Designing a minibinder against McjB

The target is the Microcin J25-processing protein McjB C-terminal domain-containing protein from Micromonosporaceae.

Target sequence: MPRTRTLLLAGEAAVALTGATLAVRSLGQRRLMRTLGRATPAETEETVRPERVRRARRVAGIVDRVADLLPWHPVCLPRALATRALLRRRGIACELHLGITGTAPLAAHAWVTAGGAVVQGGPIGHITPLATLRR

Starting binder sequence: MSENHRLFLIIAESVAKKLTPEQREKFEKVIEEGLEKLSDEDAVLLMTYLILMLMFGVGDFDYFIDEFREKAQ

Every structure and binding effect here is predicted by computer, not measured.

1. Q: Compare the variant carrying L7V and S14W, both in helix 1, with its parent, the starting design: which is predicted to bind more tightly? A: The parent, by far. V7 still meets target L130, and W14 reaches beyond target L106 to A104 and P105, but binder I11 loses L130. The bulky indole may displace the helix, though either substitution could be responsible. The parent stays.

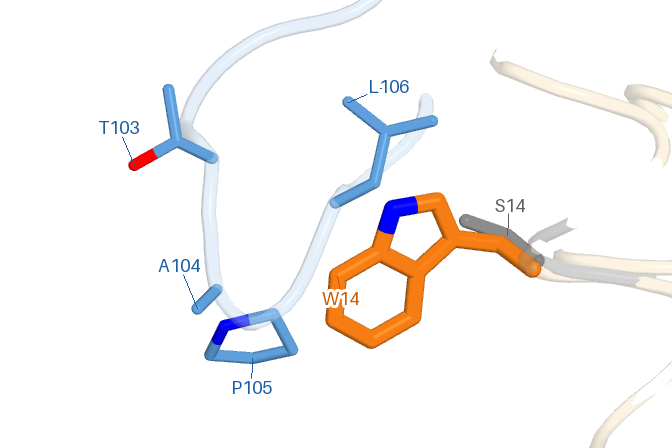
S14W beside target T103, A104, P105 and L106, with the old side chain gray, the new one orange and target residues blue. Dashes in these pictures mark polar contacts in a single prediction; the description keeps to bonds found in a majority of the models.

2. Q: Do I10F in helix 1 and V58A in a loop make a better or a worse binder? A: A much worse one in the prediction, so neither is kept. I10 only grazes target L106, whereas F10 lies against both I100 and L106. Position 58 has no lasting contact with the target either way. The contacts do not explain the loss.

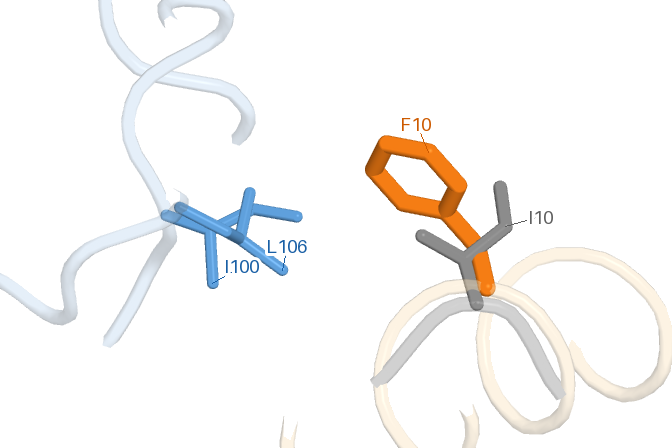
I10F with target I100 and L106.

3. Q: Rank V44W in helix 3 plus the loop substitution D60L against the parent: which should bind more strongly? A: The parent, by a wide predicted margin, and it stays. W44 keeps target A39, T40 and P41, adds A131 and hydrogen-bonds to the L130 backbone, while L60 settles against target Q29. However, binder L7 and I11 lose target L130, and binder T48 loses M33. The large ring may wedge the partners apart, but its effect is not isolated.

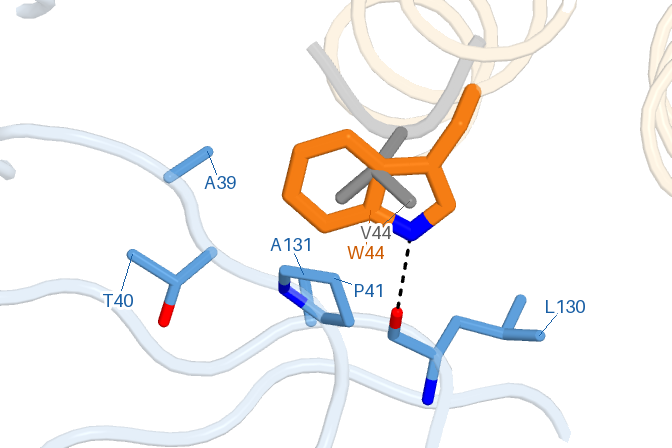
V44W with target A39, T40, P41, L130 and A131.

4. Q: Do L52Y in helix 3 and Y63E in helix 4 reduce predicted affinity? A: Yes, sharply, and both are dropped. Y52 hydrogen-bonds to the target's V24 backbone and meets Q29, but gives up the leucine's contacts with M33 and L36. E63 stays beside target R30 and bonds to the Q29 and R30 backbone, while binder E67 gains a salt bridge to R30. These polar gains may not repay the lost hydrophobic packing.

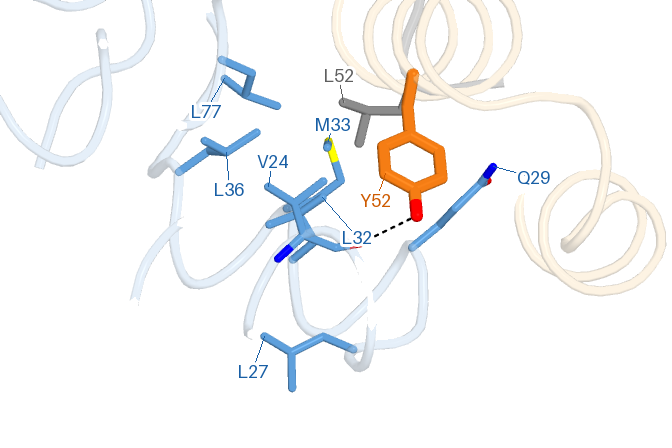
L52Y among target V24, Q29, L32, M33 and L36.

5. Q: What's the verdict on T48V in helix 3? A: Favourable: predicted binding improves, and this variant becomes the parent. Threonine touches target M33, while valine touches both M33 and L98. Exchanging a hydroxyl for a methyl preserves the branched shape and probably suits these greasy neighbours better, even though binder V44 loses target A39 and binder M47 loses L130.

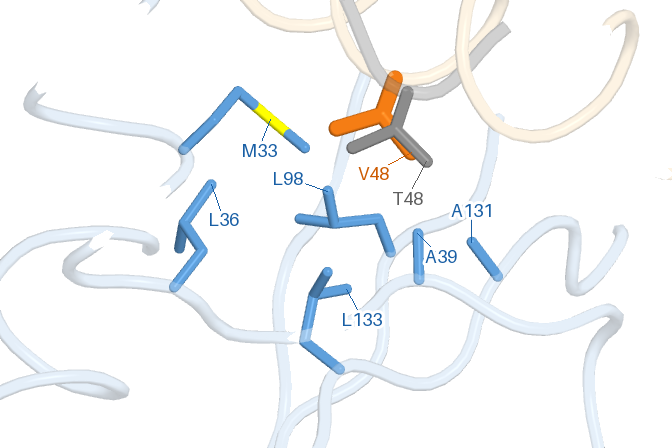
T48V with nearby target residues including M33, L36 and L98.

6. Q: Does Y49Q in helix 3 weaken the interaction? A: No, the modelled interaction is essentially unaffected, and the parent stays. Glutamine keeps the backbone hydrogen bond to target Q29 and the contact with M33, but loses the tyrosine's packing against Q29. Binder L45 picks up M33. The aromatic ring appears dispensable.

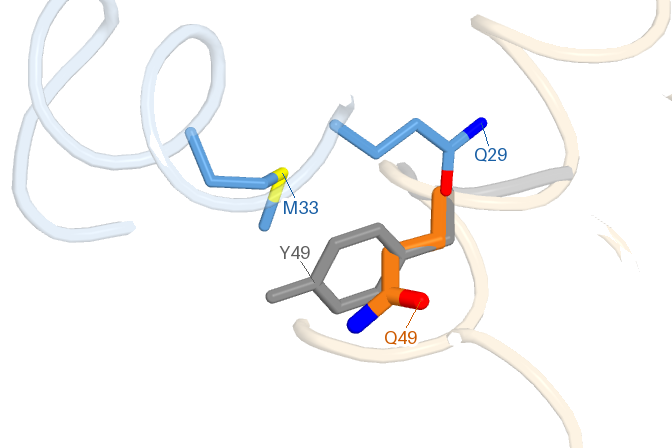
Y49Q with target Q29 and M33.

7. Q: Compare Y49Q plus the loop substitution D60G with the parent: which is expected to bind more tightly? A: The variant, which becomes the new parent. D60 lies against target G28 and Q29 and bonds to the Q29 backbone, whereas G60 hardly reaches Q29. Binder Q49 now hydrogen-bonds to and rests against Q29, and binder L45, M47 and L52 gain target M33, L130 and Q29, respectively. Since Y49Q alone is neutral, D60G seems to matter, by itself or with Q49. Glycine may give helix 3 room to settle.

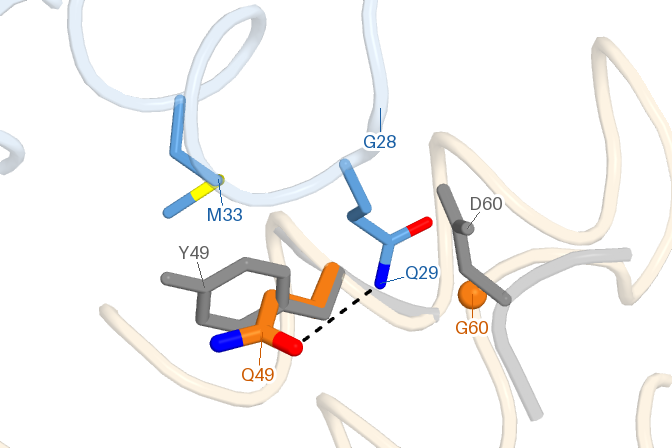
Y49Q and D60G with target G28, Q29 and M33.

8. Q: Do L52F and M55E, both in helix 3, make a better or a worse binder? A: A far worse one, as modelled, so the parent stays. F52 retains the leucine's target partners. E55 bonds to the target's A108 backbone but loses the methionine's contacts with L77 and H109, and binder I51 shifts from target L98 to I100. A charge in this largely nonpolar site is a plausible cost, although the larger ring at 52 could contribute.

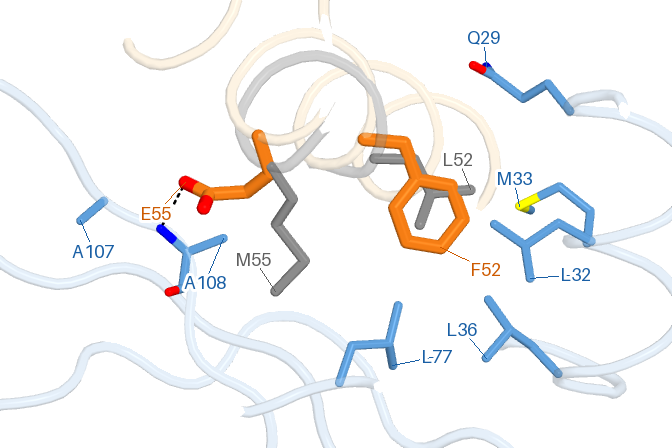
L52F and M55E with target Q29, L32, M33, L36, L77 and A108.

9. Q: Rank E3R in helix 1 plus V44A in helix 3 against the parent: which should bind more strongly? A: The parent is predicted to be much stronger and is retained. Unlike the unengaged E3, R3 hydrogen-bonds to the target's P129 backbone, and binder E41 gains a salt bridge to target R38. Yet A44 holds only P41 of the valine's target partners T40, P41 and A131. That lost packing may outweigh the new bonds.

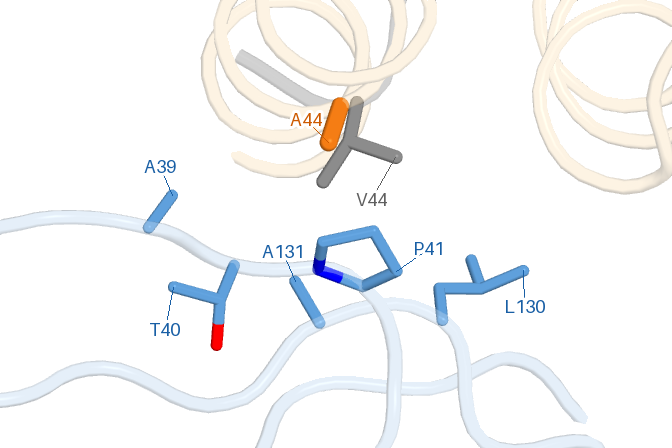
V44A with target A39, T40, P41, L130 and A131.

10. Q: Does E3R together with F56Y in helix 3 reduce predicted affinity? A: No, it leaves it about as it is, and neither is adopted. R3 again bonds to the target's P129 backbone, without evident benefit. Y56 lies against target V24 and L77 just as phenylalanine does, suggesting that there is room for the hydroxyl.

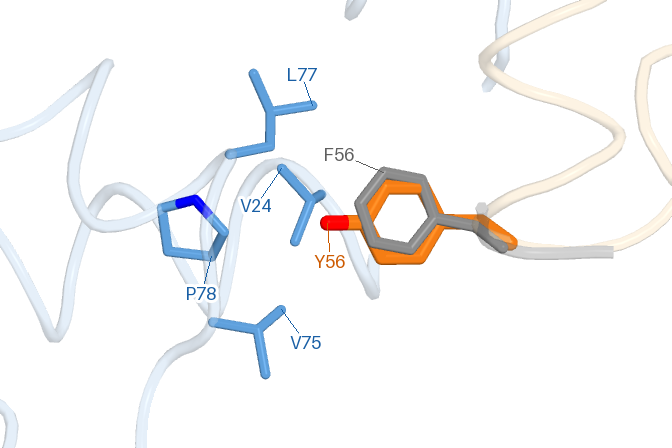
F56Y with target V24, V75, L77 and P78.

11. Q: What's the verdict on I11F in helix 1 with G60T in the loop? A: Strongly unfavourable for predicted binding, so the parent stays. I11 nestles among target I100, L106 and L130, and G60 skims Q29. The variant cannot be placed reliably on the target, so its contacts are unknown. Crowding at 11 and a stiffer loop at 60 are both possible causes.

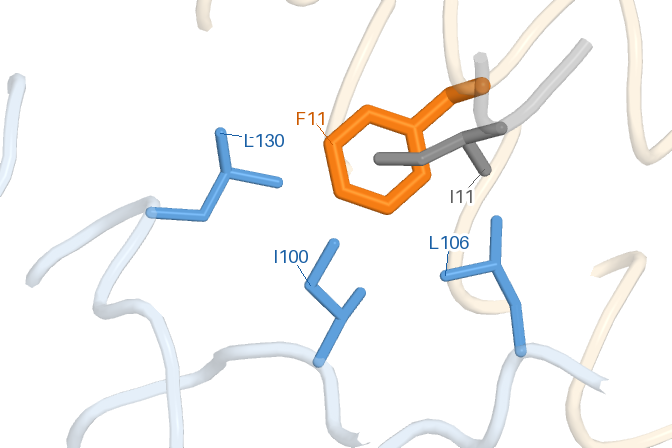
I11F with target I100, L106 and L130.

12. Q: Does V44A alone weaken the interaction? A: Yes, the modelled interaction weakens greatly, and the valine stays. Alanine again keeps target P41 but loses T40 and A131. This substitution is enough to account for round 9, and it suggests that the valine's branches fill space that a lone methyl cannot.

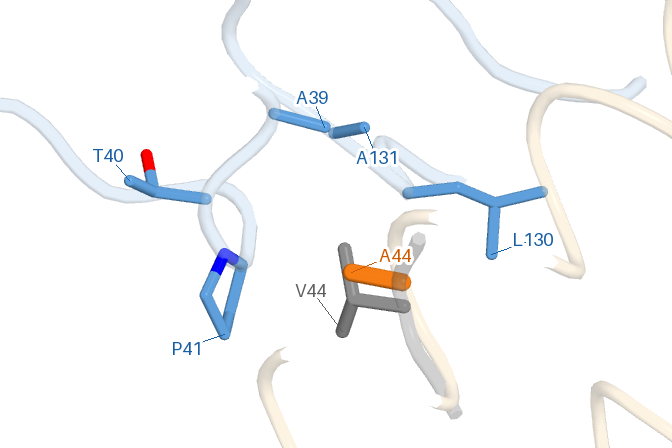
V44A beside target A39, T40, P41, L130 and A131.

13. Q: Compare S14A in helix 1 with the parent: which is predicted to bind more tightly? A: Neither; they look equivalent, and the parent stays. Both small side chains touch L106 in a target loop, so the serine hydroxyl seems to add little.

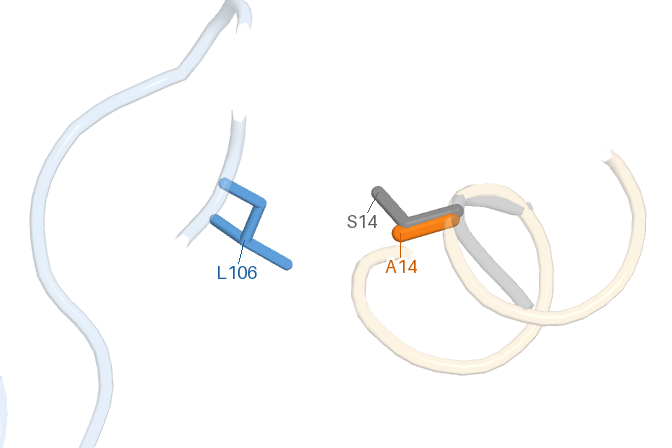
S14A with target L106.

14. Q: Do I51M in helix 3 and Y63I in helix 4 make a better or a worse binder? A: A much worse one by prediction, and both are discarded. M51 keeps target L98 and L130 and adds G99 and A108. I63 scarcely reaches target Q29, where tyrosine covers both Q29 and R30. Losing that broad ring could be costly, as could replacing a compact isoleucine with a flexible methionine.

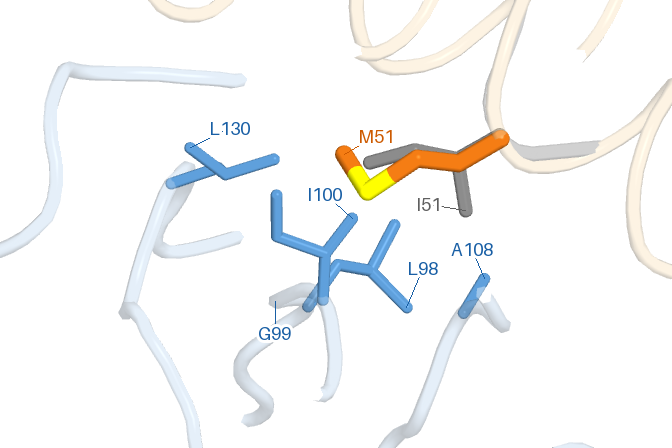
I51M with target L98, G99, I100, A108 and L130.

15. Q: Rank L7Q in helix 1 against the parent: which should bind more strongly? A: Neither; the predictions are comparable, and L7 is kept. Glutamine still rests against target L130, probably through its methylene groups. This tolerance hints that S14W is the greater problem in round 1, although L7V is untested alone.

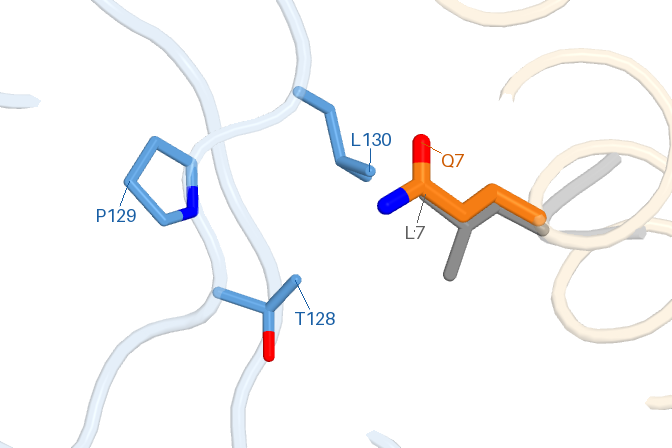
L7Q with target T128, P129 and L130.

16. Q: Does L54I in helix 3 reduce predicted affinity? A: No, it is much the same, so the parent stays. Leucine brushes target L106, and isoleucine brushes L106 and A108. With such light contact, moving the branch point appears to matter little.

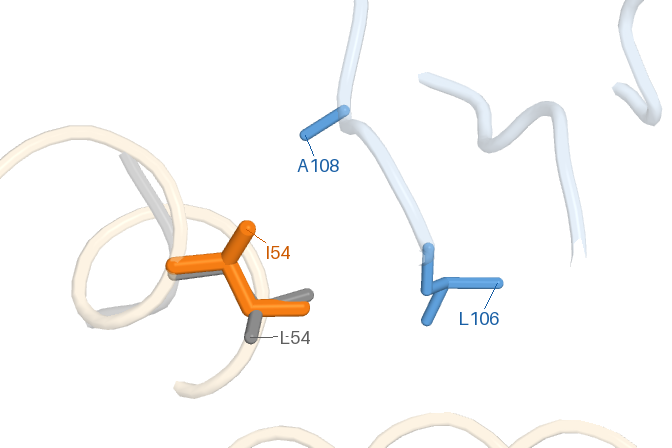
L54I with target L106 and A108.

17. Q: What's the verdict on M53H in helix 3? A: Unfavourable, with far weaker predicted binding, and it is not kept. M53 only just reaches target Q29, and H53 makes no consistent target contact. Binder F56 gains target V75, but binder L45 loses M33, Q49 loses its hydrogen bond to Q29, and L52 loses Q29 too. Methionine may support the neighbouring residues in a way that the rigid, more polar histidine cannot.

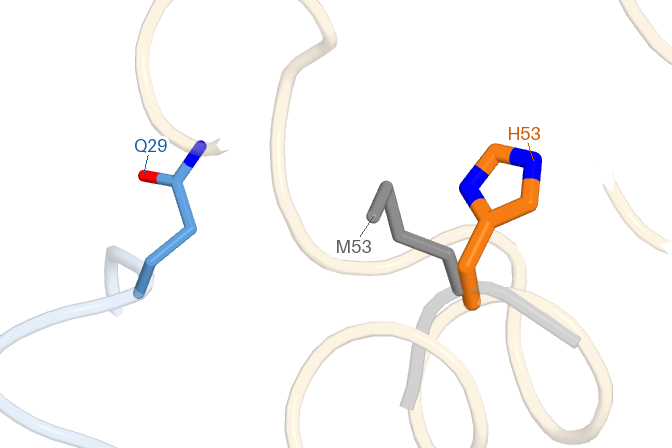
M53H with target Q29.

The best design overall comes from round 7 and carries T48V, Y49Q and D60G. It is predicted to bind far better than the start, with a confidently modelled interface.

Final binder sequence: MSENHRLFLIIAESVAKKLTPEQREKFEKVIEEGLEKLSDEDAVLLMVQLILMLMFGVGGFDYFIDEFREKAQ

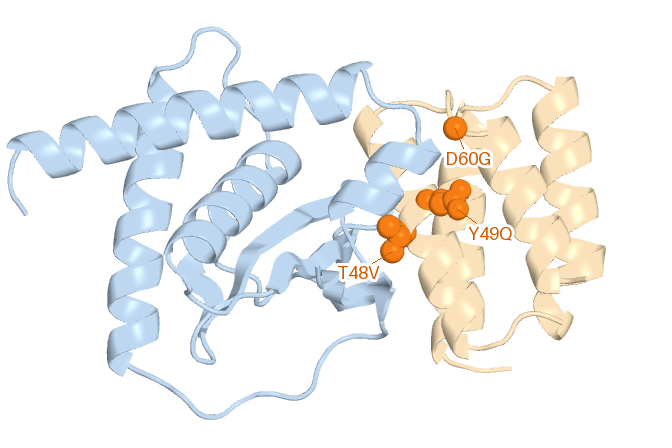
The whole final complex, with the target pale blue, the binder pale orange and side chains that differ from the start as orange spheres.

For this target, the predictions favour a mostly hydrophobic face on binder helix 3. V44 meets target T40, P41 and A131, V48 bridges M33 and L98, and I51 meets L98 and L130. L52 lies along the target helix from Q29 to L36, M55 reaches L77, A108 and H109, and an aromatic ring at 56 covers V24 and L77. Binder I11 and Y63 extend the interface to the target's I100, L106 and L130 patch and to Q29 and R30. The evidence is most direct for valine at 44 and 48 and for the supporting methionine at 53.

The predictions also favour Q49 paired with G60 near target Q29, and tolerate glutamine at 7, alanine at 14 and isoleucine at 54. They argue against alanine at 44 and histidine at 53. Larger aromatics at 10, 11, 14, 44 and 52, a charge at 55 and replacement of Y63 also call for caution, though these appear only in paired substitutions. Extra hydrogen bonds or salt bridges do not seem to make up for lost packing.